The starting design is an antibody Fv directed at the archaeal large ribosomal subunit protein uL13. Its heavy chain (HC) covers a target helix and a nearby loop, while its light chain (LC) holds one edge of the site. All structures and binding outcomes here are computed predictions, not measurements.

Target: MTEKIIIDAEGGVMGRIAAFAAKQALFGKEVVIVNCEHAAITGSPRRIIEGYQQKRGRGGTAQRGPYFPKSPERVMKRTVRGMLSHTQFRGRAAFKRVICYDAVPAEYQASKKTSMKREIKTKSINLARLSREL

Starting design: VH: EVQLVESGGGLVQPGGSLRLSCAASGYTFDDYYLNWVRQAPGKGLEWVGDIDPDIDVTNYNQNFKDRFTISRDKSKNTAYLQMNSLRAEDTAVYYCAREVTIYGPLIYFDYWGQGTLVTVSS VL: DIQMTQSPSSLSASVGDRVTITCRASESISYDGNNYFNWFQQKPGKAPKLLIYSVSSLQSGVPSRFSGSGSGTDFTLTISSLQPEDFATYYCHQLGDGDSAFGQGTKVEIK

Here is the predicted structure of the unmutated complex.
Amino acid sequence: MTEKIIIDAEGGVMGRIAAFAAKQALFGKEVVIVNCEHAAITGSPRRIIEGYQQKRGRGGTAQRGPYFPKSPERVMKRTVRGMLSHTQFRGRAAFKRVICYDAVPAEYQASKKTSMKREIKTKSINLARLSREL
Amino acid sequence: EVQLVESGGGLVQPGGSLRLSCAASGYTFDDYYLNWVRQAPGKGLEWVGDIDPDIDVTNYNQNFKDRFTISRDKSKNTAYLQMNSLRAEDTAVYYCAREVTIYGPLIYFDYWGQGTLVTVSS
Amino acid sequence: DIQMTQSPSSLSASVGDRVTITCRASESISYDGNNYFNWFQQKPGKAPKLLIYSVSSLQSGVPSRFSGSGSGTDFTLTISSLQPEDFATYYCHQLGDGDSAFGQGTKVEIK
């Protein structure tokens, strides 16, 4: 029996959402994360942007290797990957159970969604803005 | 200081129901998963299930999935274990345990309550 | 389901002895060991207490005579010099296959 959870990432903290998704996927649940563009990273927007720009710059234009993603859904999915061991079968199987979307695709518009929205009282930046600065 | 206090245990007949409570204090309730673990007399530890108290999402040991329900009341910093259709083999000490912060990839139980005894007997 | 089997089920040892407890998972291999494997101590009449998390990391306040090691399906808890307060039952714990699972326990008795 495969249970499915649809997470609405709007107004939620990215690291919180990713850790939750990873744990549920390890328990065998299918996890869909929508509205990733509206998820937030807490902290100084300038430091966050600089940090991600640095990650993207490590590969350079002439260098071949893993490129750090730009789009909100890929940033979220990369964060989930960091919560799992992608070199182990169980971690790879769990990672495959997680699907991320920038917005809400048509097939999930009417679906019941779990909100992870949280009042963020500190500085933050959402993934849409981060993506534009990368 | 982190404290977890279980209550609601007692004697119940087979087929009966019982609700256990776990009152949490000394930390931000919404930031840590809460787990139920039981121990039958003279036996080992058995995980029952957990709850993310922020968003009310649960996971269960498959052996209990149809009979036990975990819930919480954020305003009281309290989690509950609703046990239905109780059997003699459900006789155990029931512990609640705090799982590490929901912001990281690590999964272990750093604080435990002292347990509440449930006895299922005619 | 992943089953965790501890060996031995019980042992009796003297103060100062080196004690080794093993835990074996019934299914290889999809283990993310650094994040999900732990050891607990339980003294009679008390709740369990975390000793070691992530295979080998000592919890705060745990004496350095305790150590953990292992990988894959085989894990070991070692007490380098047994003390009278180490009389307890020890449990391994792992997140496994849609479940959170404990070993059956190893009872350590002081001679």

Numbering is sequential along each chain, and residues without an HC or LC label belong to the target. HC Asp50 and HC Glu99 form salt bridges with Lys23, while HC Asp31, HC Asp52 and HC Asp54 between them engage Arg16 and Arg118. Phe20 and Phe27 offer hydrophobic footholds. Each step modifies the incumbent, the best design so far.

## Step 1: HC 33, 54 and 105

HC Tyr33 to His, HC Asp54 to Thr and HC Pro105 to Leu replace, respectively, a ring against Lys23, a carboxylate paired with Arg16 and Arg118, and a contact with Met83. Predicted affinity falls sharply, and the set is discarded. No reliable pose emerges. Lost charge pairing may contribute, but the three effects cannot be separated.

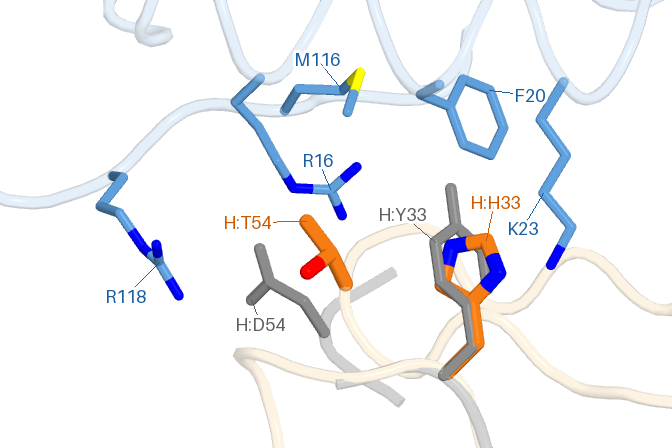
HC Tyr33 to His and HC Asp54 to Thr on the earlier pose, with old side chains gray, new ones orange, and target residues including Arg16, Lys23 and Arg118 blue. These views use one predicted model apiece and draw its polar contacts as dashes; the description keeps to bonds found in a majority of the models.

## Step 2: HC 31

HC Asp31 to Asn neutralizes a salt-bridge partner of Arg118. The modelled interaction is about as strong, so the incumbent stays. The amide hydrogen-bonds to Arg118, apparently an adequate replacement, while HC Ile107 leaves Lys23.

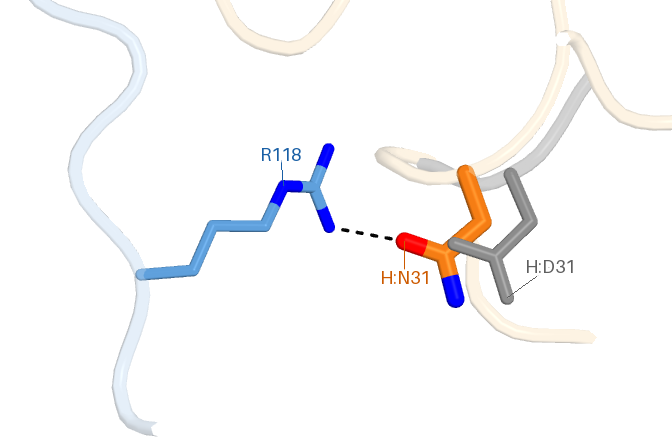
HC Asp31 to Asn beside Arg118.

## Step 3: HC 30, 33 and 103

HC Asp30 to Tyr, HC Tyr33 to Pro and HC Tyr103 to Arg come together. The first old residue grazes Arg118, the second rests on Lys23, and the third lies against Arg16 and hydrogen-bonds to Arg118. Predicted affinity rises, and all three are carried forward. HC Tyr30 now lies against Arg118, but HC Pro33 scarcely reaches Lys23, HC Arg103 has no consistent partner, and HC Pro105 leaves Met83. These contacts do not explain the gain, and no single substitution can be credited.

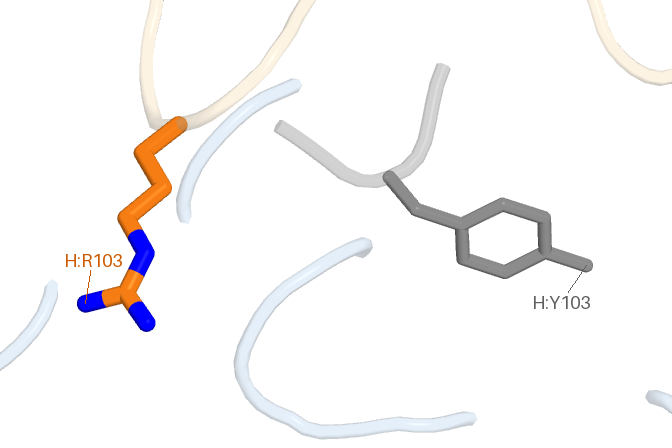
HC Tyr103 to Arg, with the old binder laid onto the new pose and no target residue near enough to draw.

## Step 4: HC 59 and 107, LC 95

HC Asn59 to Tyr replaces an amide that hydrogen-bonds to Gln24 and Lys29 and touches Phe27. Alongside it, HC Ile107 to Asp and LC Leu95 to Tyr alter contacts with Lys23 and Phe27, respectively. The combination is expected to reduce affinity greatly and is dropped. Its placement is uncertain, though two added rings might crowd Phe27.

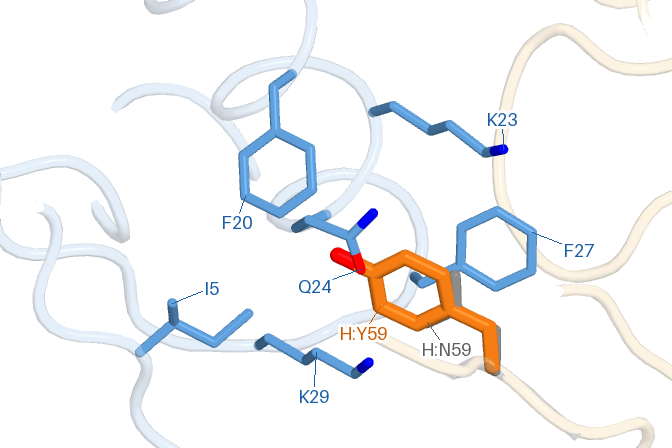
HC Asn59 to Tyr on the earlier pose, near Gln24, Phe27 and Lys29.

## Step 5: HC 33

HC Pro33 to Phe enlarges a residue that only brushes Lys23. The modelled interaction gets much weaker, and proline stays. No dependable pose shows why. Bulk alone is an unlikely explanation, since the starting design accommodates tyrosine here.

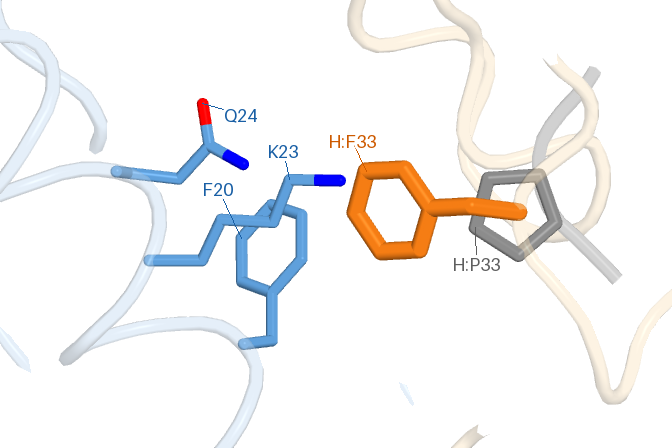
HC Pro33 to Phe near Phe20, Lys23 and Gln24.

## Step 6: LC 97

LC Asp97 to Glu lengthens an acid resting against Arg90. Predicted affinity holds level, and aspartate remains. Glutamate reaches Leu26 and forms salt bridges with the target's Arg90 and Arg97, while HC Pro105 regains Met83. The cost of stripping water from the charges may offset their pairing.

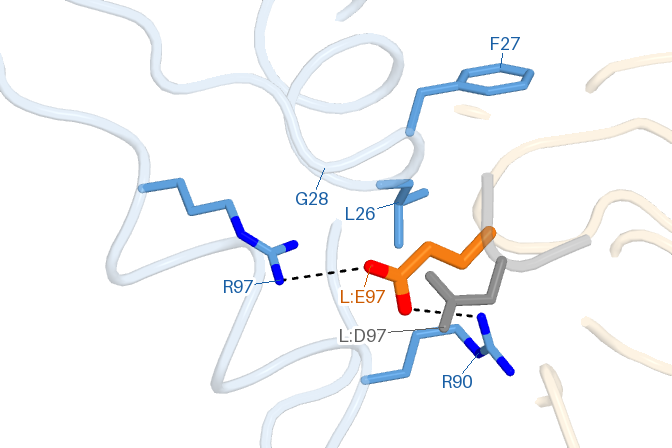
LC Asp97 to Glu near target Leu26, Arg90 and Arg97.

## Step 7: LC 98

LC Gly98 to Asn adds a side chain where glycine skims Leu26 and Phe27. Little change in affinity is expected, and the incumbent stands. Asparagine merely grazes Phe27 and Gly28. Elsewhere, contacts gained with Met83 and Gln88 may balance those lost with Arg16 and Lys23.

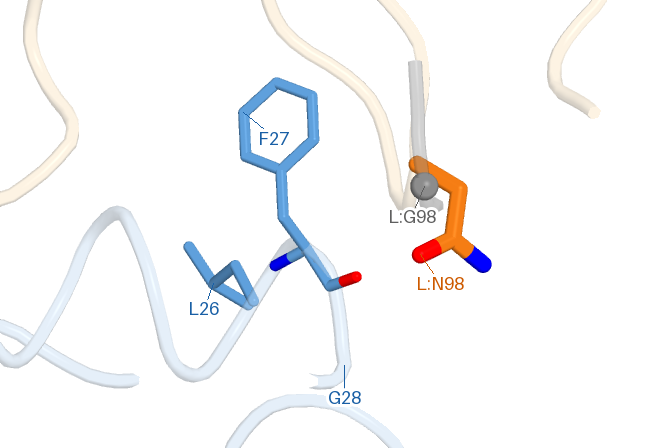
LC Gly98 to Asn beside Leu26, Phe27 and Gly28.

## Step 8: LC 27

LC Glu27 to Tyr replaces an acid that hardly reaches Arg90. The modelled interaction gets stronger, making this the incumbent. Tyrosine both lies against Arg90 and hydrogen-bonds to it. LC Tyr31 also gains Leu84, while HC Ile107 leaves Lys23. A hydroxyl-bearing ring plausibly suits arginine's flat, polar group better than a loosely engaged charge does.

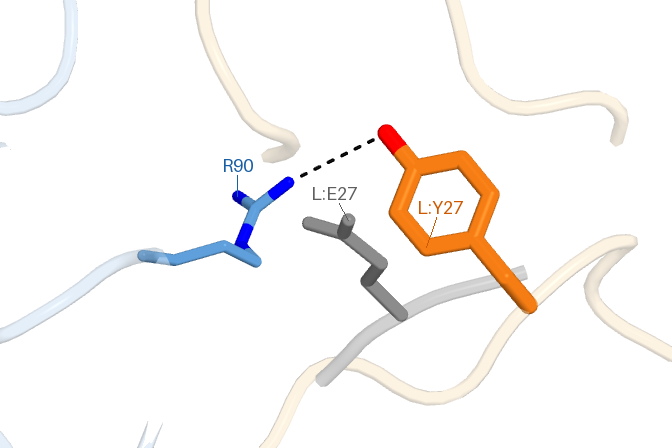
LC Glu27 to Tyr beside Arg90.

## Step 9: HC 50 and 57, LC 27

HC Asp50 to His changes a salt-bridge partner of Lys23. HC Val57 to Ile enlarges a residue nestled among Ile5, Phe20, Gln24 and Lys29, and LC Tyr27 to Ile replaces the ring on Arg90. Predicted affinity falls steeply, and none is kept. HC His50 meets Phe27 instead of Lys23, HC Ile57 retains only Ile5 and Phe20, and LC Ile27 touches Arg90 without a hydrogen bond. The lost polar interactions are likely contributors, in unknown shares.

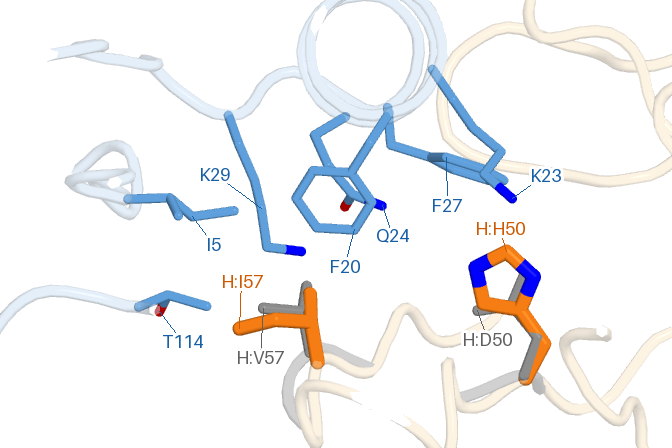
HC Val57 to Ile and HC Asp50 to His near Ile5, Phe20, Lys23 and Phe27.

## Step 10: HC 52 and 104, LC 31

HC Asp52 to Arg reverses a charge against Phe20. HC Gly104 to Phe adds a ring close to Ala19, Ala22 and Met83, and LC Tyr31 to Phe trims a residue touching Leu26, Leu84 and Ser85. The modelled interaction becomes far weaker, so the incumbent stays. The binder cannot be placed reliably. Repulsion from Arg16 and crowding near the alanines are both possible.

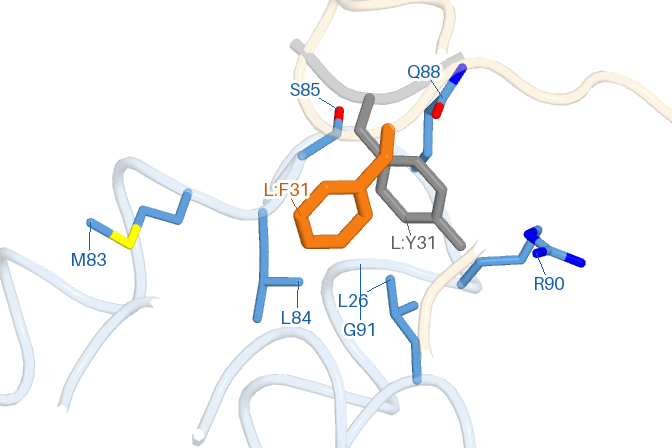
LC Tyr31 to Phe on the earlier pose, near Leu26, Leu84 and Ser85.

## Step 11: HC 59

HC Asn59 to Phe changes only the amide that links Gln24 and Lys29 beside Phe27. It is expected to reduce affinity severely and is set aside. The pose is unresolved. As with tyrosine in step 4, a large ring probably cannot reproduce the compact amide's hydrogen bonds.

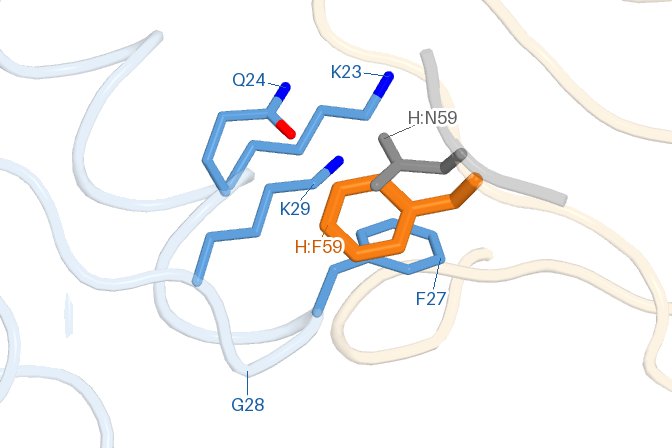
HC Asn59 to Phe on the earlier pose, near Gln24, Phe27 and Lys29.

## Step 12: LC 98

LC Gly98 to Arg revisits the light contact with Leu26 and Phe27. Predicted affinity is essentially unchanged, and glycine stays. The arginine leans on Phe27 and forms a backbone hydrogen bond with Leu26, and contacts appear elsewhere with Lys23, Met83 and Arg90. Its positive charge near the target's Arg97 may cancel these gains.

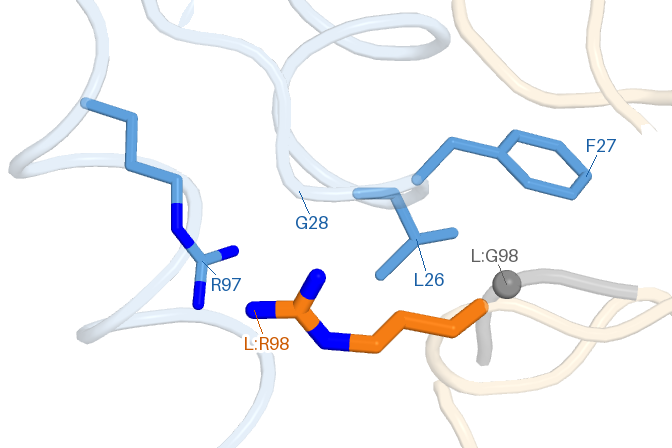
LC Gly98 to Arg near target Leu26, Phe27 and Arg97.

## Step 13: HC 105

HC Pro105 to Val replaces a ring seated against Leu26 and Met83. The modelled interaction weakens, so proline remains. Valine keeps only Leu26, although the LC Ser30 backbone gains a hydrogen bond to Ser85. Proline may both shape the loop and supply hydrophobic contact.

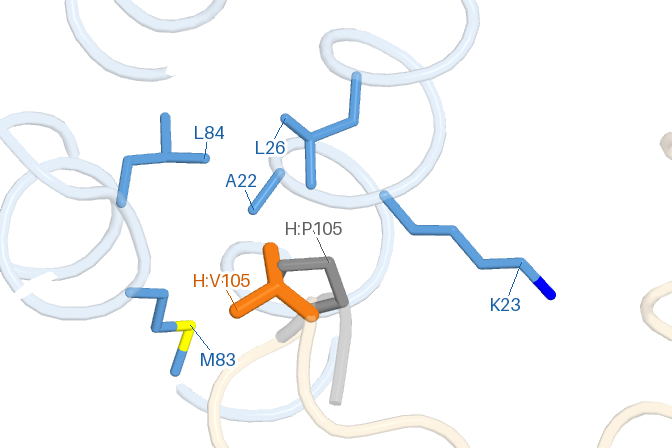
HC Pro105 to Val near Leu26 and Met83.

## Step 14: HC 104

HC Gly104 to Lys puts a long, charged chain where glycine brushes Ala19, Ala22 and Met83. Predicted affinity falls, and glycine is retained. Lysine only grazes Ala19, and HC Pro105 loses Leu26. This nonpolar spot may leave little room for a side chain, consistent with step 10.

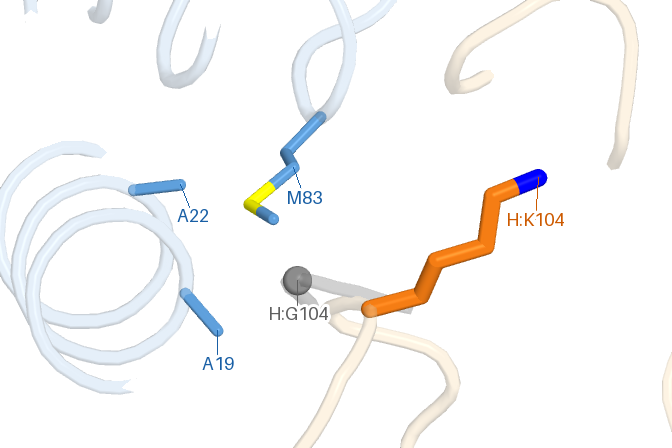
HC Gly104 to Lys near Ala19, Ala22 and Met83.

## Step 15: HC 99

HC Glu99 to Val exchanges a salt-bridge partner of Lys23 for a short hydrophobic residue. A large fall in predicted affinity leaves the incumbent in place. No trustworthy pose is found, but Lys23 probably needs this countercharge when covered by the binder.

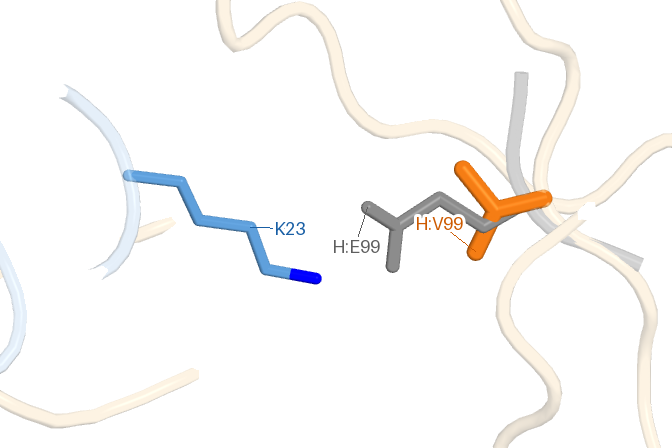
HC Glu99 to Val beside Lys23.

## Step 16: HC 55

HC Ile55 to Met alters a contact with Phe20, Thr114 and Met116. The substitution is expected to enhance affinity and is kept. Methionine touches the same residues, and the LC Ser30 backbone gains a hydrogen bond to Ser85. A flexible, unbranched chain may fit this patch more closely, though the contacts do not establish that.

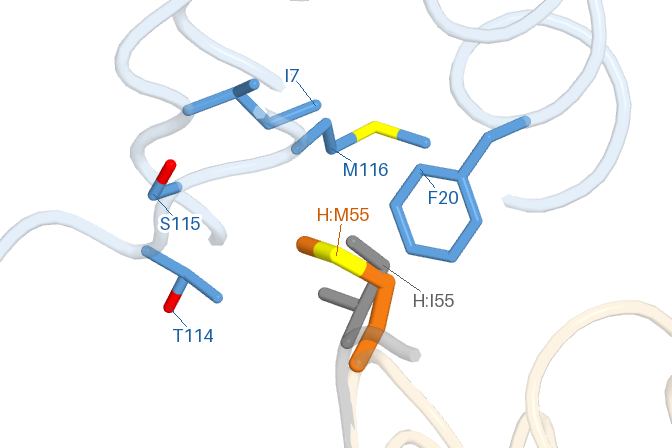
HC Ile55 to Met against Phe20, Thr114 and Met116.

## What the target favors

The best design carries HC Asp30 to Tyr, HC Tyr33 to Pro, HC Ile55 to Met, HC Tyr103 to Arg and LC Glu27 to Tyr. Its interface is modelled with confidence, and its predicted affinity is far above the starting design's.

Final design: VH: EVQLVESGGGLVQPGGSLRLSCAASGYTFYDYPLNWVRQAPGKGLEWVGDIDPDMDVTNYNQNFKDRFTISRDKSKNTAYLQMNSLRAEDTAVYYCAREVTIRGPLIYFDYWGQGTLVTVSS VL: DIQMTQSPSSLSASVGDRVTITCRASYSISYDGNNYFNWFQQKPGKAPKLLIYSVSSLQSGVPSRFSGSGSGTDFTLTISSLQPEDFATYYCHQLGDGDSAFGQGTKVEIK

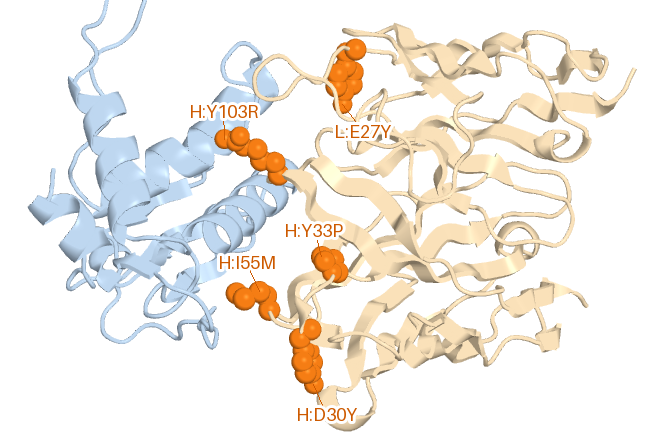
The final complex, with the target pale blue, the binder pale orange and side chains changed from the start as orange spheres.

The predictions favor a polar core, with acids at HC 50 and HC 99 for Lys23 and a small amide at HC 59 for Gln24 and Lys29. Around it they favor hydrophobic side chains: HC Met55 and HC Val57 on Phe20, HC Trp47 and LC Leu95 on Phe27, and HC Pro105 on Leu26 and Met83. At the edges, LC Tyr27 suits Arg90, and acids at HC 31 and HC 54 meet Arg118, although an amide serves about as well at HC 31.

They argue against removing the acids around Lys23, putting rings at HC 59 or bulk at HC 104, and placing phenylalanine at HC 33. Extra contacts from LC 97 or LC 98 bring no clear predicted benefit.